The target was flagellar protein FliT from Cerasibacillus.

Target sequence: MQAVQVVYELTLDMLHLLQKRQHIERHDVIEQLTHFIEEREQVLRKLSPPYSQDELKIGQKIISLNKLIEQEMYALFTELKQDMKQTKRQRKSTHSYVNPYRSVQTNDGMFMDQKK

Starting nanobody (numbered sequentially along the chain): QVQLQESGGGLVQAGGSLRLSCAASGRTIGIRRMGWFRQAPGKEREFVATISVYSGTTYYTDSVKGRFTISRDNAKNTVYLQMNSLKPDDTAVYYCAAATSYSRDPDEPDAYDYWGQGTQVTVSS

Structure prediction before any mutation:
Amino acid sequence: MQAVQVVYELTLDMLHLLQKRQHIERHDVIEQLTHFIEEREQVLRKLSPPYSQDELKIGQKIISLNKLIEQEMYALFTELKQDMKQTKRQRKSTHSYVNPYRSVQTNDGMFMDQKK
Amino acid sequence: QVQLQESGGGLVQAGGSLRLSCAASGRTIGIRRMGWFRQAPGKEREFVATISVYSGTTYYTDSVKGRFTISRDNAKNTVYLQMNSLKPDDTAVYYCAAATSYSRDPDEPDAYDYWGQGTQVTVSS
Repeated sequence: MQAVQVVYELTLDMLHLLQKRQHIERHDVIEQLTHFIEEREQVLRKLSPPYSQDELKIGQKIISLNKLIEQEMYALFTELKQDMKQTKRQRKSTHSYVNPYRSVQTNDGMFMDQKK
Repeated sequence: QVQLQESGGGLVQAGGSLRLSCAASGRTIGIRRMGWFRQAPGKEREFVATISVYSGTTYYTDSVKGRFTISRDNAKNTVYLQMNSLKPDDTAVYYCAAATSYSRDPDEPDAYDYWGQGTQVTVSS
């Protein structure tokens, strides 16, 4: 399977996990989201230019899905903040989602690993 | 940590239909794909179909496209294989499988970490 197709599948799964989060325990959502992010970063390291027309087309779908994921992540973190205000007992271990593809969008419409 | 249990196999005449079920139990939250493989006597285990748990994206081997449909009940952690227009060549033991990562191709058996015990499907002429 082509690496860009794997990134697309992971990105779809991340979005749908987030969209269905009300049916899943909060800590399980966070755990799976972390695993998706890590797995996606590993597959991204396999992508390099030049990109084929098919890769660019799939990459544009990934960019669109990432925008929706960012919206859902914002909603999730807002919900976590509200839950913490209500209970006041849990805190401390939250990390912001970092979209590893933001810096790639301006060139070929393609993604690359930007961890550094 | 994940147990898979198939059901719904049996004997059916050519042209008939069967619906297989696979229930997952245990720590199922980490499952990324659930799918079906089959093994006919004297042959290697072959890929049939798989579905991505969260997105519902499906893949099928060419010989079953248009005849088989894989689906999932999100609430029950159960995957189904609706098999229509069955042929004698579809006779095999059907195995449910679950993958916990996308690191390998979905049509390869080694992409799957958990396996059921199989259910027999026999299609008579």

All structures and effects described here were computed, with each outcome resting on a predicted interface and none on an experiment.

The CDR1 replacement p.Arg27His was predicted to be tolerated, scoring about level with the starting design. Arg27 had formed a salt bridge with target Glu31, whereas histidine kept no persistent contact, suggesting that this ion pair was dispensable. The starting design remained the running best.

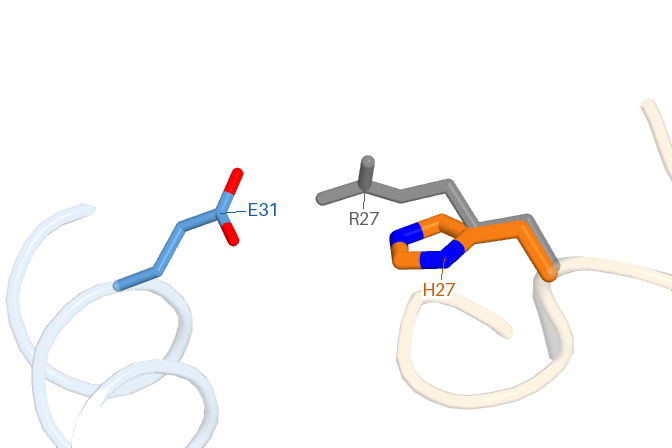
Binder p.Arg27His near target Glu31, with the old side chain in gray, the new one in orange and target residues in blue. These views use one predicted model apiece and draw its polar contacts as dashes; the text follows the consensus of the predictions, so the two can differ.

In CDR3, p.Ser103Asn made no appreciable difference to the calculation and was not retained. Both small polar side chains only grazed target Glu39, so little was gained or lost.

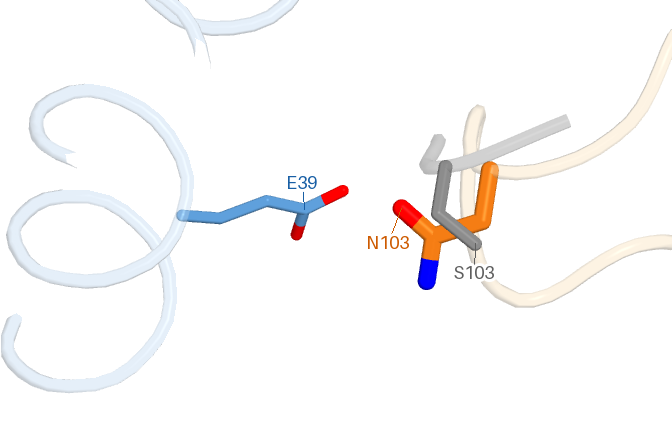
Binder p.Ser103Asn near target Glu39.

Combining p.Tyr54Arg in CDR2 with p.Tyr102Asp in CDR3 produced a large predicted loss. Tyr54 had rested against target Asp13, Leu17 and Phe36, with a backbone hydrogen bond to His16. Tyr102 had contacted target Leu10 and Asp13, hydrogen bonding to Asp13 and, through a backbone interaction, to Glu39. The variant could not be placed reliably. Aspartate may have been repelled by these acidic neighbours, but the two replacements were not separated.

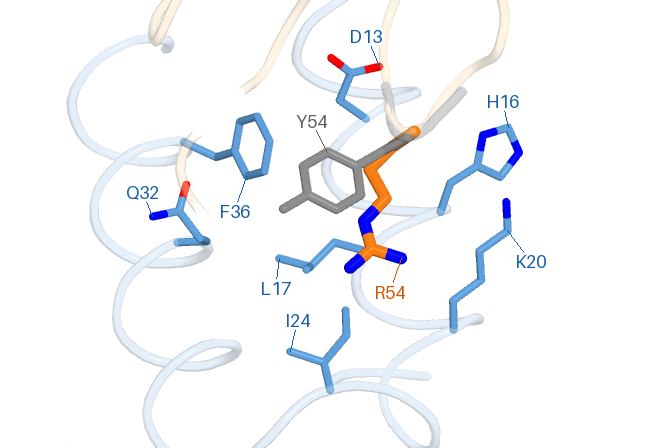
Binder p.Tyr54Arg, overlaid on the earlier pose, with target residues including Asp13, His16, Leu17 and Phe36.

The variant carrying p.Arg32Met and p.Tyr54Lys scored far below the running best. In CDR1, Arg32 had lain against target Phe36 and formed a salt bridge with Glu39, which methionine could not reproduce. Lysine at binder position 54 also put a charge beside a partly hydrophobic surface. The modelled arrangement was uncertain, and either change could have been responsible.

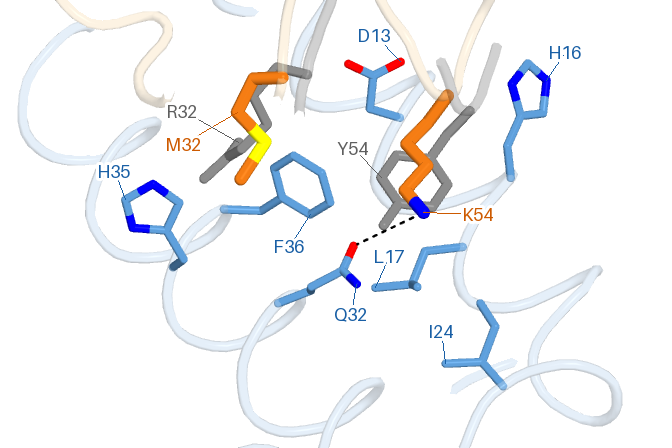
Binder p.Tyr54Lys and p.Arg32Met with target residues including Asp13, Leu17, His35 and Phe36.

The single replacement p.Tyr54Ser was predicted to be tolerated, leaving the running best unchanged. Serine gave up the ring's contacts with target Leu17 and Phe36, but lay against Leu12 and Asp13 and hydrogen bonded to Asp13 and His16. Binder Thr57 also gained a hydrogen bond to target Glu9. These polar interactions apparently compensated, so loss of the ring alone seemed insufficient to explain the two preceding variants.

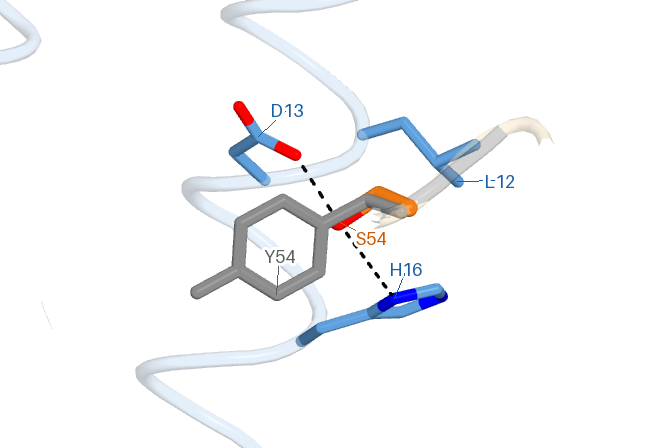
Binder p.Tyr54Ser with target Leu12, Asp13 and His16, the old binder overlaid on the new pose.

The calculation disfavored p.Ile29His in CDR1. Isoleucine had nestled against target Asp28 and Gln32, and no dependable placement emerged with histidine. A flat, polar ring may have fitted this site less well than a branched aliphatic side chain.

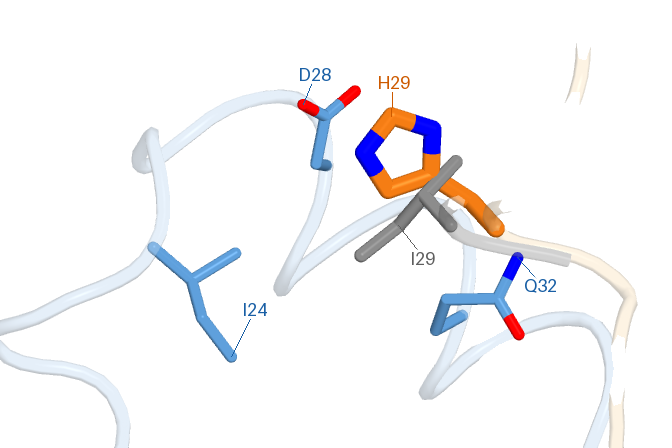
Binder p.Ile29His with target Ile24, Asp28 and Gln32.

With p.Ile29Asp, the nanobody was less likely to bind, by the model, and its orientation was uncertain. Aspartate would have brought a negative charge near target Asp28. Because histidine also fared poorly, however, loss of isoleucine's nonpolar surface was the simpler shared explanation.

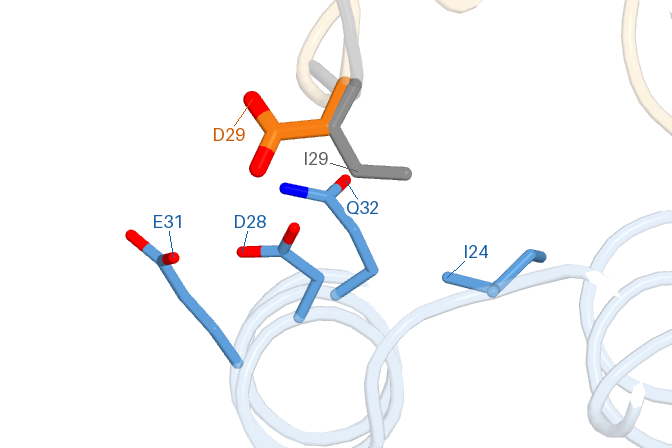
Binder p.Ile29Asp, overlaid on the earlier pose, with target Ile24, Asp28, Glu31 and Gln32.

The CDR2 replacement p.Tyr59Asn was neutral in the calculation and was not carried forward. Tyrosine had leaned on target Glu9 and hydrogen bonded to it, while the shorter asparagine made no lasting contact. The tyrosine therefore appeared to contribute little, perhaps because binder Ser52 also engaged Glu9 in the running best.

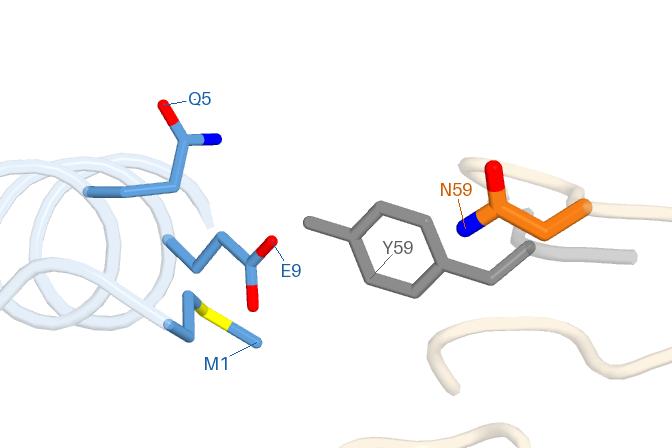
Binder p.Tyr59Asn with target Met1, Gln5 and Glu9.

For p.Arg33Ile in CDR1, the prediction was a loss. Arg33 had made only marginal contact with target Met1 and Glu9, yet the variant had no well-defined position on the target. Those contacts did not explain the result, although the arginine may have offered electrostatic attraction or supported the loop.

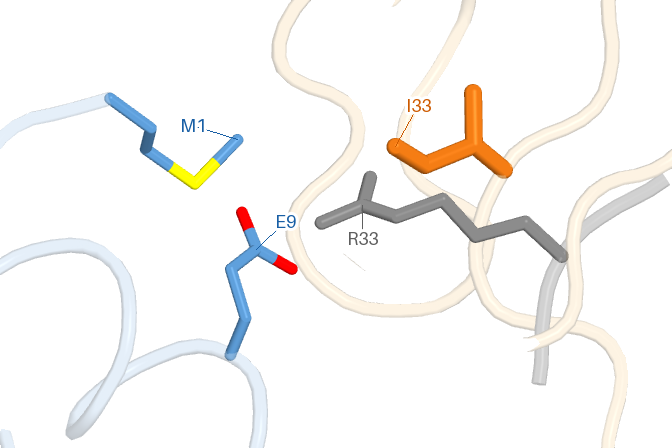
Binder p.Arg33Ile with target Met1 and Glu9.

Together, the CDR2 replacements p.Ser52Gly and p.Ser55Asp were predicted to be severely damaging. Ser52 had hydrogen bonded to target Glu9, while Ser55 had sat against Leu12 and made both side-chain and backbone hydrogen bonds with Asp13. The variant lost both hydroxyls and could not be positioned with confidence. This comparison alone did not show which replacement mattered.

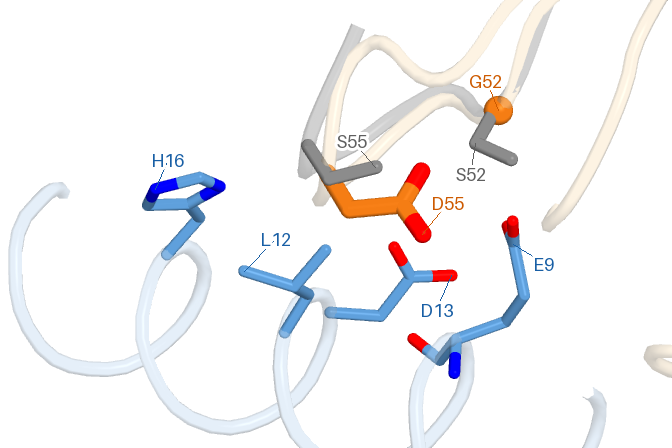
Binder p.Ser55Asp and p.Ser52Gly, overlaid on the earlier pose, with target Glu9, Leu12, Asp13 and His16.

The p.Arg27Asn variant scored below the running best and gave no trustworthy model of the complex. Asparagine could not form the salt bridge with target Glu31, but histidine had lost that bridge without penalty. The contacts thus left the difference unexplained.

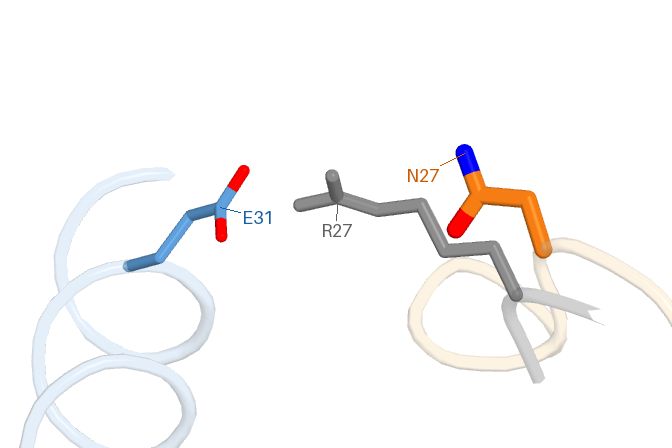
Binder p.Arg27Asn near target Glu31.

Pairing p.Ser55Leu with the CDR3 replacement p.Asp105Ile was disfavored by the calculation. Asp105 had touched target Met1 and hydrogen bonded to its backbone, and Ser55 had hydrogen bonded to target Asp13. Neither aliphatic side chain could supply such a bond. With the binding geometry unresolved, their separate effects were unclear.

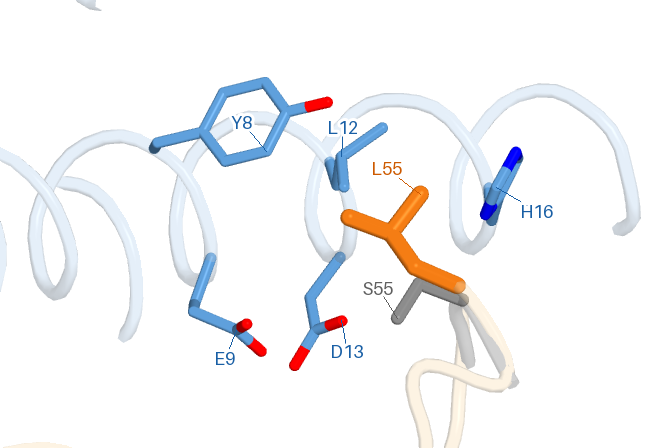
Binder p.Ser55Leu, overlaid on the earlier pose, with target Tyr8, Glu9, Leu12, Asp13 and His16.

On its own, p.Ser55Asp caused a large predicted loss and left the placement uncertain. It substituted a carboxylate for the hydroxyl that had bonded to target Asp13, probably adding charge repulsion to the loss of that bond. This replacement was enough to account for the earlier result with p.Ser52Gly, whose own effect remained unknown.

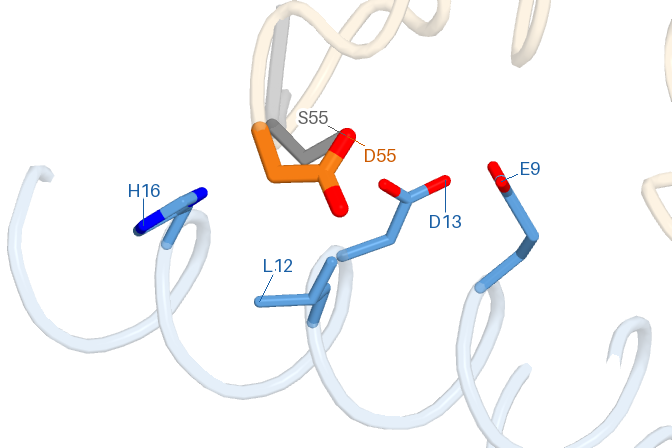
Binder p.Ser55Asp, overlaid on the earlier pose, with target Glu9, Leu12, Asp13 and His16.

Taken alone, p.Ser55Leu was predicted to be damaging, though less so than aspartate. No reliable arrangement was found. Leucine might have suited target Leu12, but it was bulkier than serine and offered no hydroxyl to Asp13. It matched the outcome of the earlier pair, so p.Asp105Ile could not be judged.

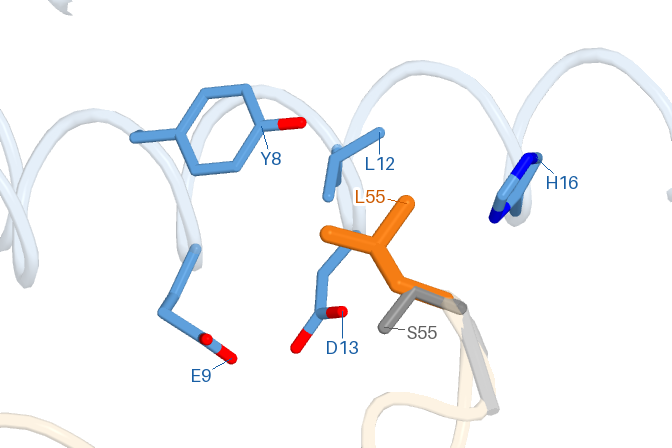
Binder p.Ser55Leu, overlaid on the earlier pose, with target Tyr8, Glu9, Leu12, Asp13 and His16.

The CDR3 replacement p.Tyr102Arg was predicted to be advantageous and became the running best. Arginine kept tyrosine's contacts with target Leu10 and Asp13, reached Glu9, and formed salt bridges with both Glu9 and Asp13. These apparently outweighed the lost backbone hydrogen bond with target Glu39. A long cationic side chain suited a site where two carboxylates, one helical turn apart, flanked a leucine.

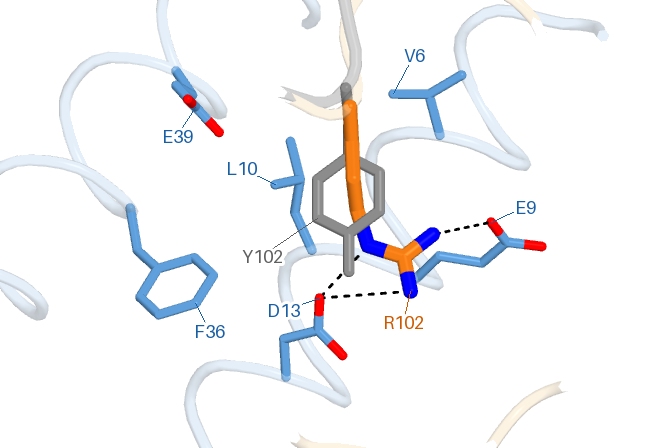
Binder p.Tyr102Arg with target residues including Glu9, Leu10, Asp13 and Glu39.

On that background, p.Arg102Lys scored above the running best and replaced it. Lysine preserved the salt bridges with target Glu9 and Asp13 and the contact with Leu10, while restoring the backbone hydrogen bond with Glu39. Binder Arg32 also gained a hydrogen bond to target Gln32. The slimmer side chain may have delivered the same charge while letting the loops settle more favorably.

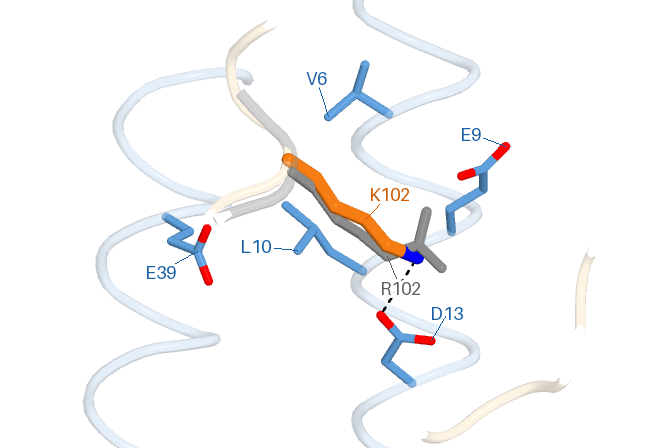
Binder p.Arg102Lys with target Val6, Glu9, Leu10, Asp13 and Glu39.

Introducing p.Ser55Thr into the Lys102 design made it much less likely to bind, by the model. Threonine still touched target Leu12 but lost the hydrogen bonds with Asp13, despite having a hydroxyl. Binder Tyr54 also lost contact with target Leu17, and binder Asp105 lost its bond to the Met1 backbone. A new hydrogen bond from binder Ser103 to target Gln42 did not compensate. Together with aspartate and leucine, this suggested that position 55 needed both serine's small size and its precisely placed hydroxyl.

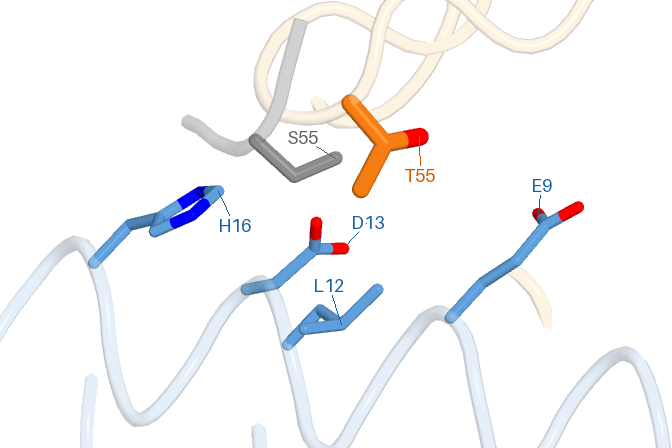
Binder p.Ser55Thr with target Glu9, Leu12, Asp13 and His16.

Adding p.Thr57Ile in CDR2 and p.Ser103Leu in CDR3 to the Lys102 design gave a predicted gain, and both were retained. Thr57 had only brushed target Glu9 and Leu12, whereas isoleucine settled against both. Ser103 had been in faint contact with target Lys46, whereas leucine lay along Glu39 and Gln42. The larger nonpolar side chains probably filled gaps, including against the aliphatic portions of polar residues, but neither could be credited individually.

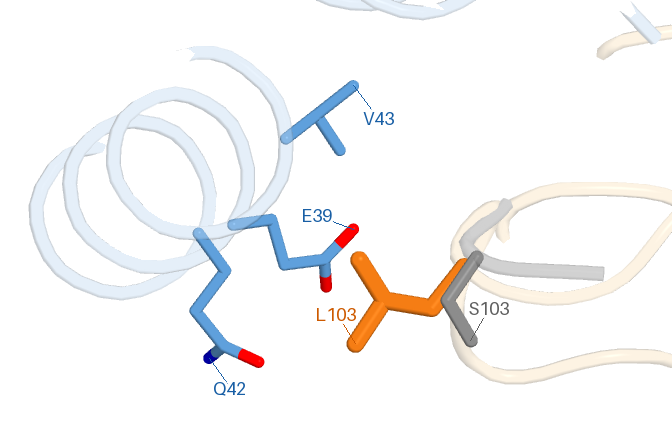
Binder p.Ser103Leu with target Glu39, Gln42 and Val43.

This variant was the best overall. It carried p.Thr57Ile, p.Tyr102Lys and p.Ser103Leu, scored far above the starting design and had a confidently predicted interface.

Final sequence: QVQLQESGGGLVQAGGSLRLSCAASGRTIGIRRMGWFRQAPGKEREFVATISVYSGITYYTDSVKGRFTISRDNAKNTVYLQMNSLKPDDTAVYYCAAATSKLRDPDEPDAYDYWGQGTQVTVSS

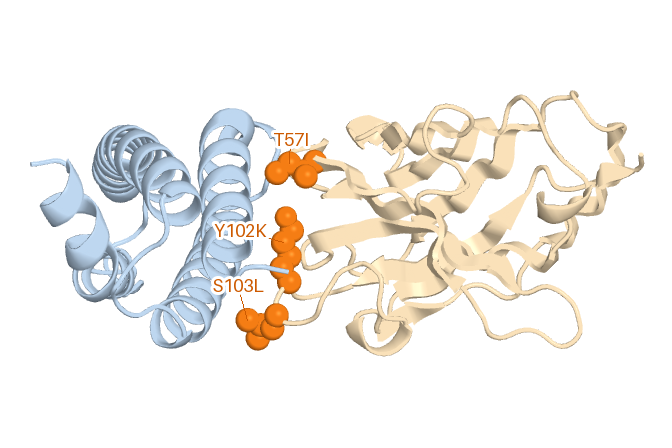
The final complex, with the target in pale blue, the binder in pale orange and side chains differing from the start as orange spheres.

Overall, the predictions favored a binder that met the acidic helical surface of FliT with positive charge and close nonpolar contact. Around target Glu9 and Asp13, they favored a cation at binder position 102, with lysine above arginine and arginine above tyrosine, and serine at position 55. They also favored keeping binder Ile29 against target Asp28 and Gln32, and binder Arg33, which formed a salt bridge with target Glu9 in the final model. Binder Ile57 and Leu103 were favored as a pair, while binder Arg32 bridged to target Glu39 but was never replaced alone. Binder positions 27, 54 and 59 tolerated histidine, serine and asparagine, respectively, without gain. The calculation argued against aspartate, leucine or even threonine at binder position 55, histidine or aspartate at 29, isoleucine at 33 and asparagine at 27. A positive charge at 54 and a negative charge at 102 were disfavored too, but were seen only alongside another replacement.